# Mutating a minibinder against a Peptidase A2 domain-containing protein

The target was a Peptidase A2 domain-containing protein from Chamaesiphon polymorphus.

Target sequence: MTLPENERTVSWNPLYPVTLAKPLGTRIGLNGRQQNIYMVVDSGSEVSLIDRELGYLLGMTLLPEEIPRTGEGVGGEIQYVNRSLDLTIDGRAFKAPVAWLISDIAPAPLLLGREVVFDLFDIKFVQAEKRIEFEWRGEGDASETAA

Starting binder: NAELEALRIIKKYDLNDLNDLKKVIRIIVEIRDSTDDEEEYMIIDSIIFKVMDRKNKVWIEYVLKKGGIPVQ

Structure prediction before any mutation:
């Protein structure tokens, strides 16, 4: 036979599977720290977005002094706060900023936006096969050595 | 018994409805976050993960039926 088969991630354009993790040191349950979830790949969004309930599952809370930001979203004005999450896509783990949606909109989207994610992966929309391909590019080594 | 309470709450809601799934998760998160018992926390947290997995499946079907476009 040939080289080991490349195990292709199952996706359905515009959806792609992502693993989200509770921060290290957080109390965990029987399912561990990680939640596997499909998100919409959205080049129109500057930053990734998660809904309110997913944030609660991951241990997020609104801080007492924190004032949510206001933005425009589906169906009008939305409120959100900025957080950082551990993401894994195709076995590549990294930390990315997310907007955590505080507003009660339904259905609330789960979006992978451009910041960090699109820097680390080349993303190919293969609509003829109704799927998406992520190719790891990583950050260039030059950025770490620049003074 | 927090596990039995969580399961009873789940039975009251339509698990094919995204709004109901949102409500269920919020209630059960509050139960999880109010307990000091480590075993109880672990069980409730795992229930939330399972309901979240269900919610994502229902949302996936919604996205695919609508042609998959969240707008910003």
């Amino acid at each position: 036979m040939t080289l080991p088969e490349n195990e292709r991630t199952v996706s359905w354009n515009p959806l792609y599977p992502v693993t989200l993790a509770k921060p290290l040191g957080t109390r965990i349950g029987l399912n561990g720290r990680q939640q596997n979830i499909y998100m919409v790949v959205d080049s129109g969004s500057e930053v990734s977005l998660i809904d309110r309930e997913l944030g609660y599952l991951l241990g997020m809370t609104l801080l007492p002094e924190e004032i949510p930001r206001t933005g425009e979203g589906v169906g009008g004005e939305i409120q959100y706060v900025n957080r950082s999450l551990d993401l894994t896509i195709d076995g590549r783990a990294f930390k990315a900023p997310v907007a955590w949606l505080i507003s009660d909109i339904a259905p609330a989207p789960l979006l992978l936006g451009r910041e960090v994610v699109f820097d680390l992966f080349d993303i190919k929309f293969v609509q003829a096969e109704k799927r998406i391909e992520f190719e790891w590019r990583g950050e260039g080594d030059a950025s770490e050595t620049a003074a | 018994n927090a596990e039995l309470e969580a399961l009873r709450i789940i039975k009251k809601y339509d698990l094919n409805d995204l709004n109901d799934l949102k409500k269920v998760i919020r209630i059960i998160v509050e139960i999880r976050d109010s307990t000091d018992d480590e075993e109880e926390y672990m069980i409730i947290d795992s229930i939330i993960f399972k309901v979240m997995d269900r919610k994502n499946k229902v949302w996936i079907e919604y996205v695919l039926k609508k042609g998959g476009i969240p707008v910003q």

All structures and binding effects described here were predicted by computation, not measured.

1. The first step changed binder Ser46 to Met and Leu64 to Tyr, and computed binding went down. Met46 gave up serine's contact with target Leu30, while Tyr64 kept target Leu15 but lost Trp12. Hydrogen bonds to the backbone of target Gly29 and Leu30 also disappeared. Either larger side chain may have fitted poorly, and the starting design remained the baseline.

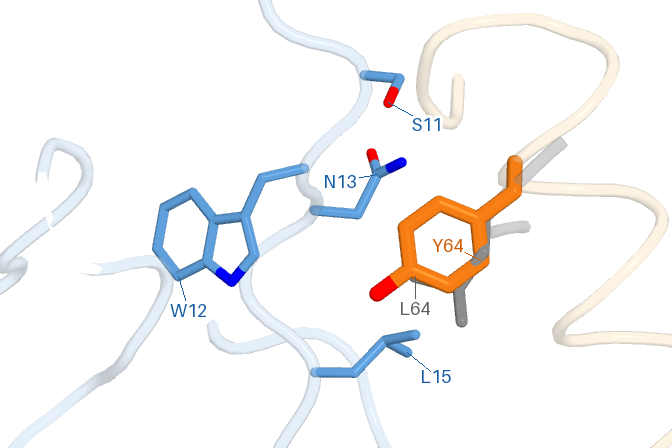
Leu64 to Tyr, with the old side chain gray, the new one orange, and target Ser11, Trp12, Asn13 and Leu15 blue. These views use one predicted model apiece and draw its polar contacts as dashes; some don't hold up in repeat predictions, and the text doesn't count them.

2. Ile25 to Asn, in the binder's second helix, was predicted to weaken binding greatly and was dropped. Both side chains lay against target Glu53, but the salt bridge from binder Lys22 to that glutamate was lost. Asparagine, polar and less suited to a helix, probably supported this region less well.

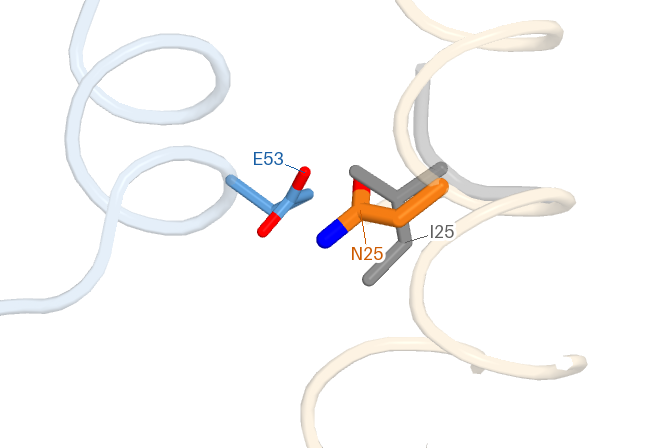
Ile25 to Asn, beside target Glu53.

3. Changing Val63 to Met and Gln72 to Asn left computed binding about level, and neither was kept. Position 63 traded packing against target Leu15 for a backbone hydrogen bond to Asn13. The binder's last residue had only grazed the target, so it presumably had little to lose.

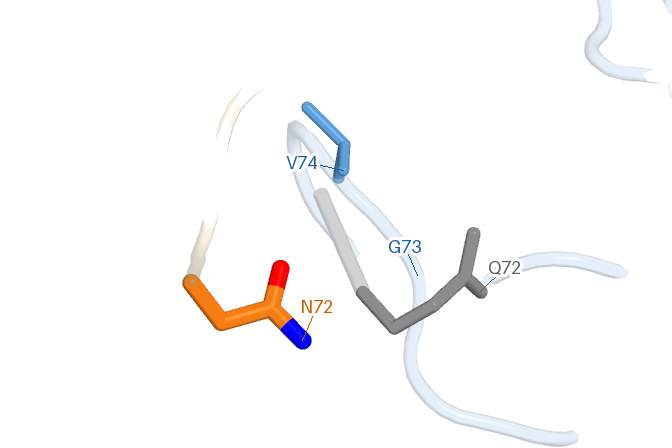
Gln72 to Asn near target Gly73 and Val74, with the old binder overlaid on the new pose.

4. Tyr62 to Leu, in the third helix, was predicted to be tolerated but was not adopted. Leucine lost the ring's contact with target Pro107. New contacts, including a hydrogen bond from binder Trp59 to the backbone of target Ala108, may have compensated.

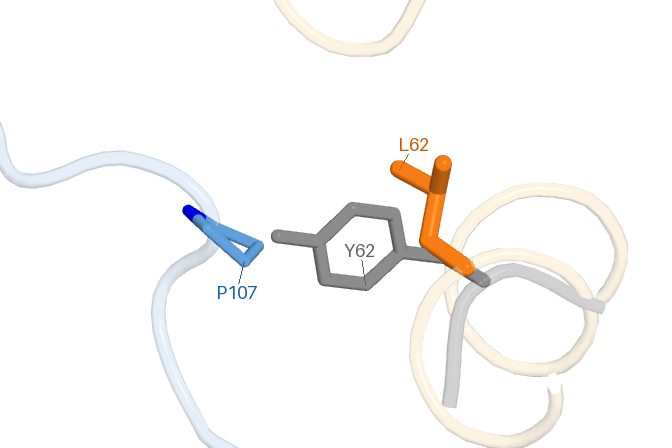
Tyr62 to Leu, beside target Pro107.

5. Together, Asp45 to Asn and Trp59 to His were expected to reduce affinity sharply, and both were discarded. Neutral Asn45 lost the salt bridge to target Lys22. Tryptophan had spanned target Leu15, Met39, Val40, Pro109 and Leu110, whereas histidine merely brushed the loop around Ala108, and the binder shifted. Losing either the charge pair or the broad hydrophobic contact could have been responsible.

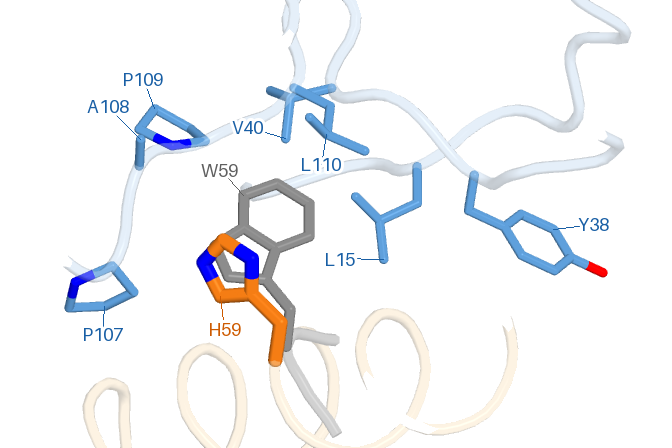
Trp59 to His, among target Leu15, Val40, Pro109 and Leu110.

6. Phe49 to His was predicted to strengthen binding, and this design became the baseline. In the middle of the third helix, phenylalanine had rested against a largely polar patch of target Lys22, Asn31, Gln34 and Gln35, along with Leu57. Histidine still packed against Gln35 and Leu57 and added hydrogen bonds to target Lys22 and Gln35. Binder Asp53 also gained a hydrogen bond to that glutamine. A less bulky side chain with polar atoms plausibly suited the patch better.

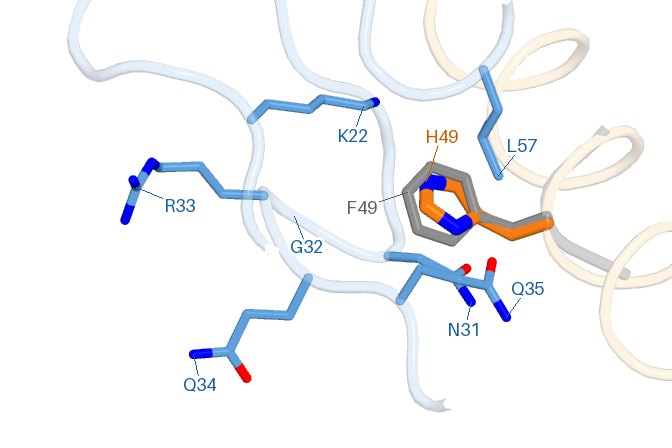
Phe49 to His, among target Lys22, Asn31, Gln35 and Leu57.

7. With Ile69 to Thr and Val71 to Ile in the binder's tail, expected affinity hardly moved, so the baseline stood. Position 69 made no lasting contact in either form. Ile71 newly reached target Pro109, apparently adding too little to matter.

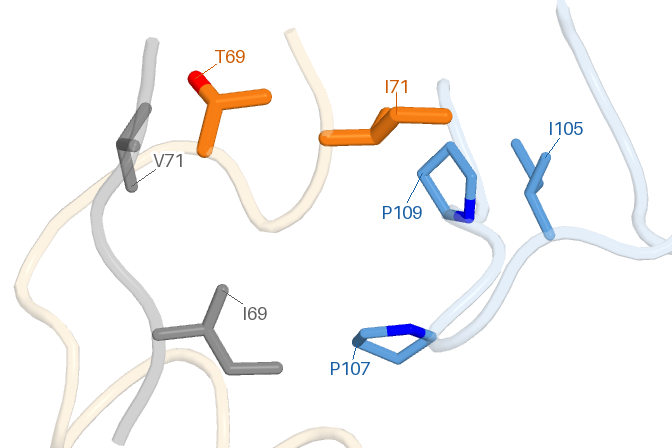
Val71 to Ile and Ile69 to Thr, with target Ile105, Pro107 and Pro109, and the old binder overlaid on the new pose.

8. Binder Lys22 to Ile and His49 to Met were predicted to be tolerated, though neither was carried forward. Ile22 still touched target Glu53 without the salt bridge, and Met49 kept the packing against target Gln35 and Leu57 without histidine's hydrogen bonds. New bonds from binder Met42 and Asp45 to target Arg33 may have offset these losses.

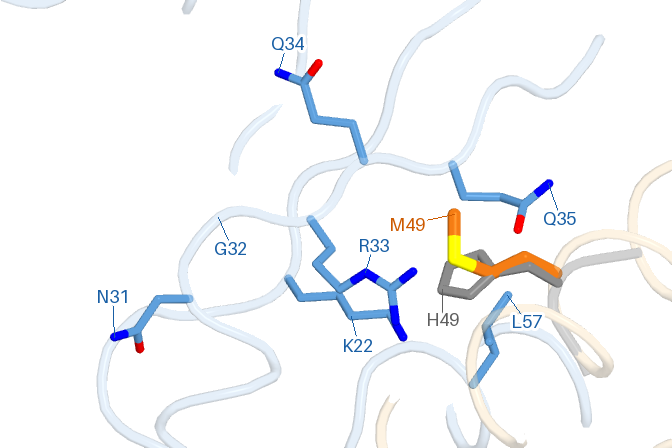
His49 to Met, among target Lys22, Arg33, Gln35 and Leu57.

9. Computed binding was much the same after Asn19 to Lys and Lys66 to Arg, and both were set aside. Lys19 settled against target Ala106, which asparagine had only skimmed, while position 66 still had no stable target partner.

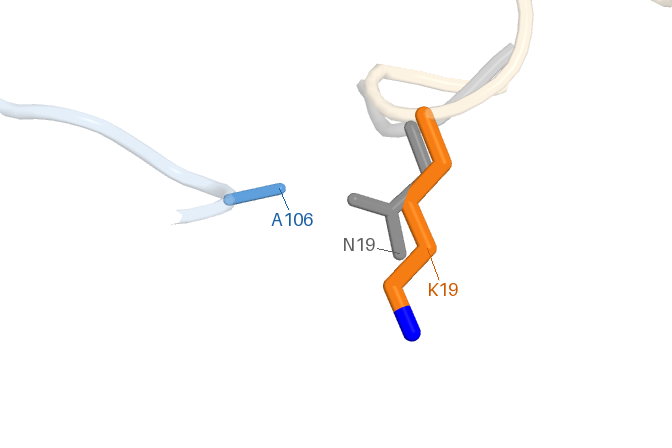
Asn19 to Lys, beside target Ala106.

10. Binder Lys22 to Asn and Met42 to Asp were predicted to be advantageous, and both joined His49 in the baseline. Asn22 stayed against target Glu53 but gave up the salt bridge. Where methionine had touched target Gly29, aspartate packed against Leu30 and Asn31, hydrogen-bonded to Asn31, and engaged Arg33 through a salt bridge and a backbone hydrogen bond. Matching an acid to this polar, positively charged loop seemed the likelier source of the gain, but neither mutation was tested alone.

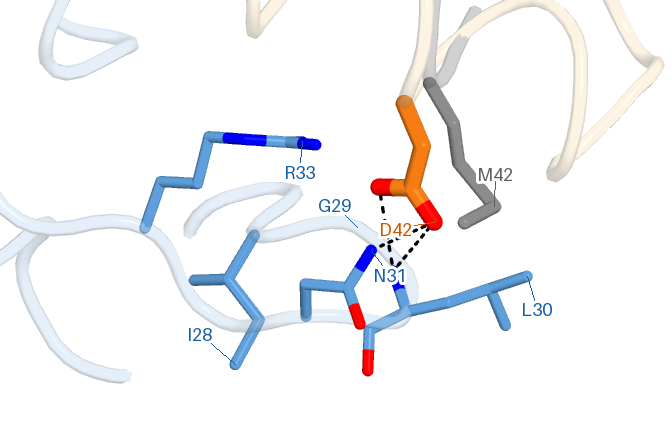
Met42 to Asp, beside target Gly29, Leu30, Asn31 and Arg33.

11. Ile48 to Lys sent computed binding down steeply and was rejected. Lysine preserved the contact with target Leu57 but placed a positive charge near target Lys22, and binder Arg32 lost contacts with target Tyr56 and Leu57. Charge repulsion at a formerly hydrophobic position was a likely cause.

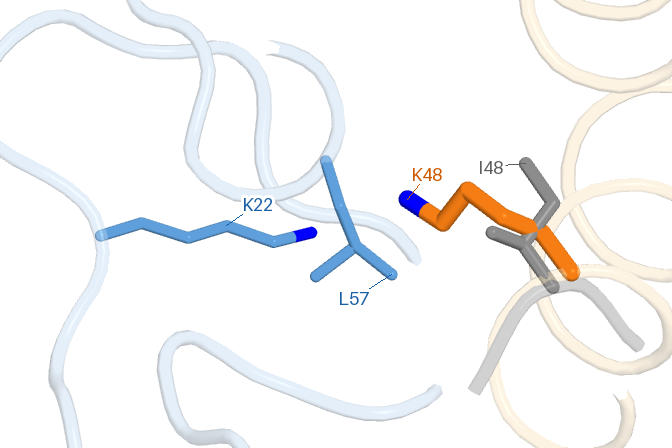
Ile48 to Lys, near target Lys22 and Leu57.

12. Lys55 to Arg was expected to leave affinity essentially unchanged, and lysine was retained. Both formed a salt bridge with target Asp51, suggesting that the positive charge mattered more than the shape carrying it.

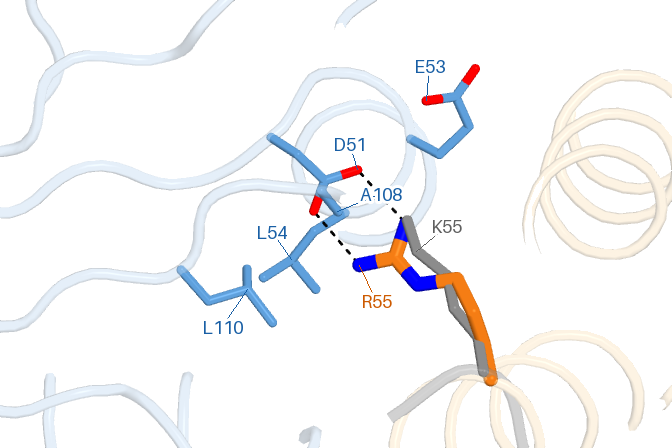
Lys55 to Arg, near target Asp51, Glu53 and Leu54.

13. Arg26 to Phe was predicted to be tolerated, without displacing the baseline. The ring kept contact with target Tyr56 and lost the salt bridge to Glu53. It also removed a positive charge from beside target Arg52, so the two electrostatic effects may have cancelled.

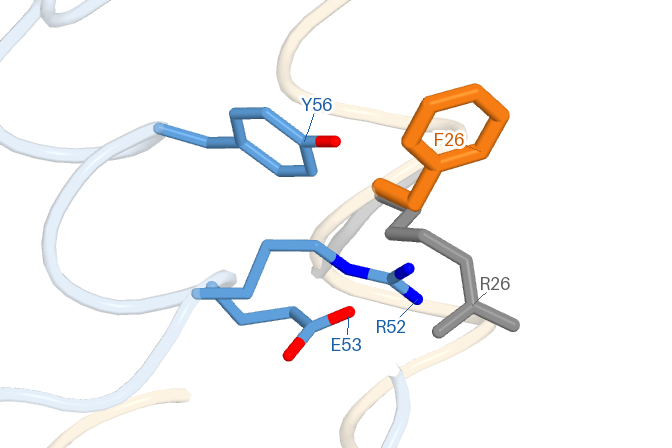
Arg26 to Phe, near target Arg52, Glu53 and Tyr56.

14. Binder Asp53 to Glu and Lys55 to Asp were predicted to be severely damaging and were not kept. The original residues had bonded to target Gln35 and Asp51, respectively. The mutant could not be placed reliably on the target, so its contacts were unknown. Reversing the charge opposite Asp51 could have caused repulsion, although the other mutation may have contributed.

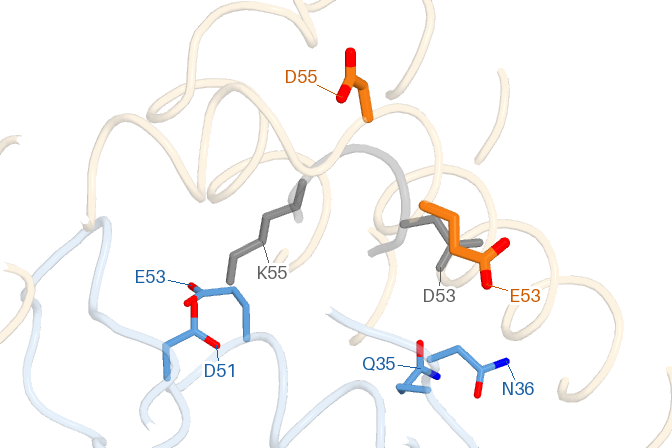
Binder Asp53 to Glu and Lys55 to Asp, with target Gln35, Asn36, Asp51 and Glu53.

15. Asn56 to Met was expected to reduce affinity, so asparagine stayed. Methionine kept the contact with target Ile37 and reached Leu110, but lost the hydrogen bond to the backbone of target Tyr38. The salt bridge between binder Asp42 and target Arg33 also went. Extra hydrophobic packing apparently could not replace these polar links.

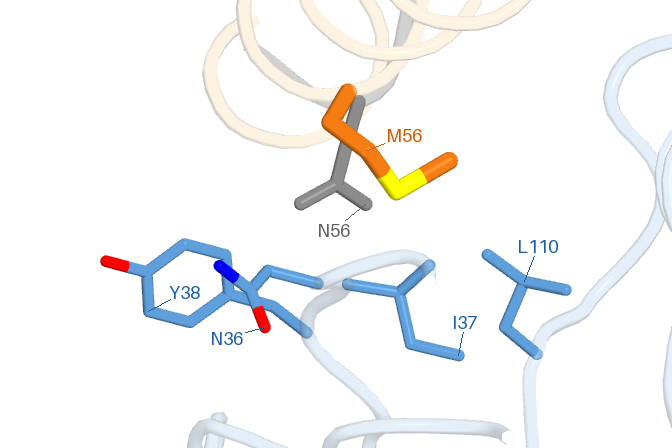
Asn56 to Met, among target Ile37, Tyr38 and Leu110.

16. Glu39 to Asp and Ser46 to Ala made little difference to computed binding and were not adopted. Either acid at position 39 only grazed target Leu30, and alanine sat against target Arg33 as serine had, suggesting that the hydroxyl was dispensable.

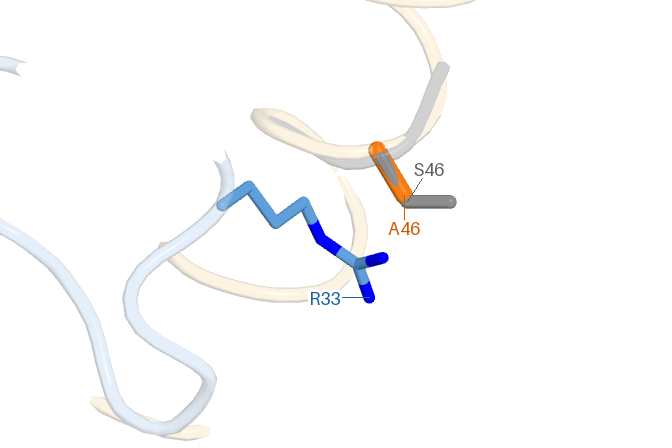
Ser46 to Ala, beside target Arg33.

17. Val29 to Phe and Pro70 to Phe were predicted to weaken binding greatly, and the baseline held. Phe29 added target Leu57 to valine's contact with Tyr56, and position 70 went from brushing target Val74 to lying against Pro109. However, the binder shifted, and its Arg26 and Arg32 lost contacts with target Tyr56. The bulk of either ring may have disturbed the fit.

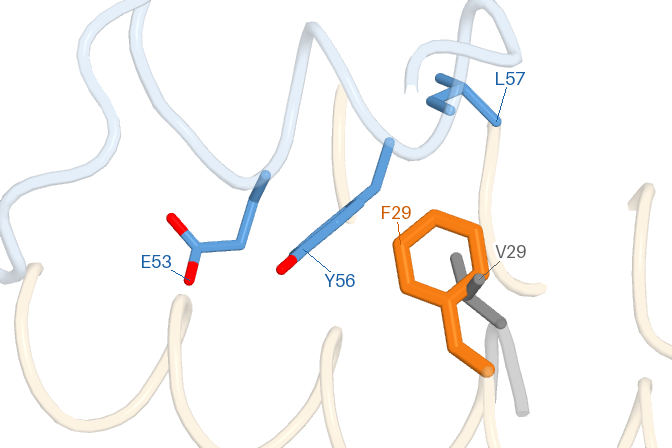
Val29 to Phe, near target Glu53, Tyr56 and Leu57.

18. After binder Met52 to Lys, computed binding fell far below the baseline, and the mutation was discarded. Methionine had nestled among target Gln35, Leu54 and Leu57, whereas lysine kept only Leu57 and the binder moved. A charged tip was probably a poor match for the two leucines.

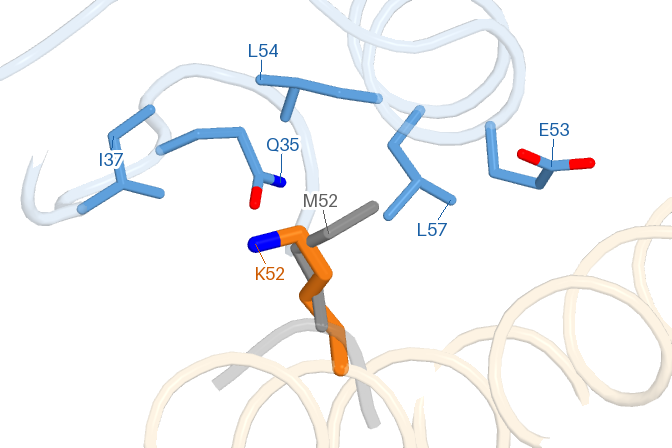
Met52 to Lys, among target Gln35, Leu54 and Leu57.

The best design overall came from step 10 and carried Lys22 to Asn, Met42 to Asp and Phe49 to His. Its interface was predicted with confidence, and it was expected to bind more strongly than the start.

Final binder: NAELEALRIIKKYDLNDLNDLNKVIRIIVEIRDSTDDEEEYDIIDSIIHKVMDRKNKVWIEYVLKKGGIPVQ

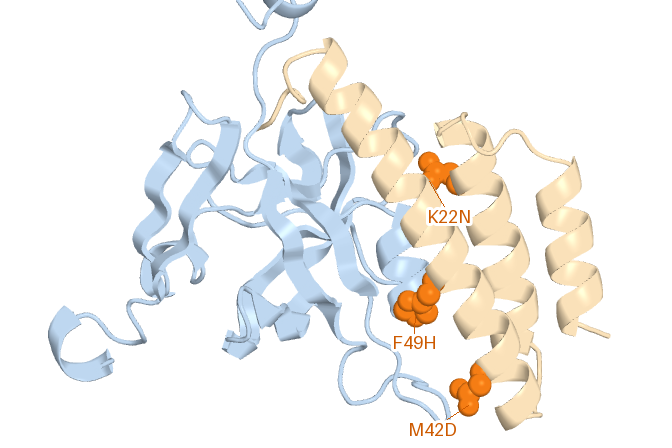
The final complex, with the target pale blue, the binder pale orange and the side chains that differ from the start as orange spheres.

The predictions favored a binder whose third helix combined hydrophobic packing with well-placed polar groups. Binder Ile48 and Met52 covered the patch around target Leu57, and Trp59 spanned target Leu15, Val40, Pro109 and Leu110. Ile25 and Val29 added modestly sized nonpolar side chains from the second helix. The favored polar pairings were binder Asp42 with target Asn31 and Arg33, Asp45 with target Lys22, His49 with target Gln35, Asn56 with the backbone of target Tyr38, and lysine or arginine at 55 with target Asp51. The evidence for binder positions 29, 42, 45 and 59 came only from paired mutations.

The predictions disfavored lysine at binder positions 48 and 52, asparagine at 25 and methionine at 56. Paired mutations also cautioned against an acid at 55 and added bulk at 29, 46, 64 or 70. Positions 26 and 62 were more forgiving, and extra packing generally brought no predicted gain unless charges matched and the existing fit was preserved.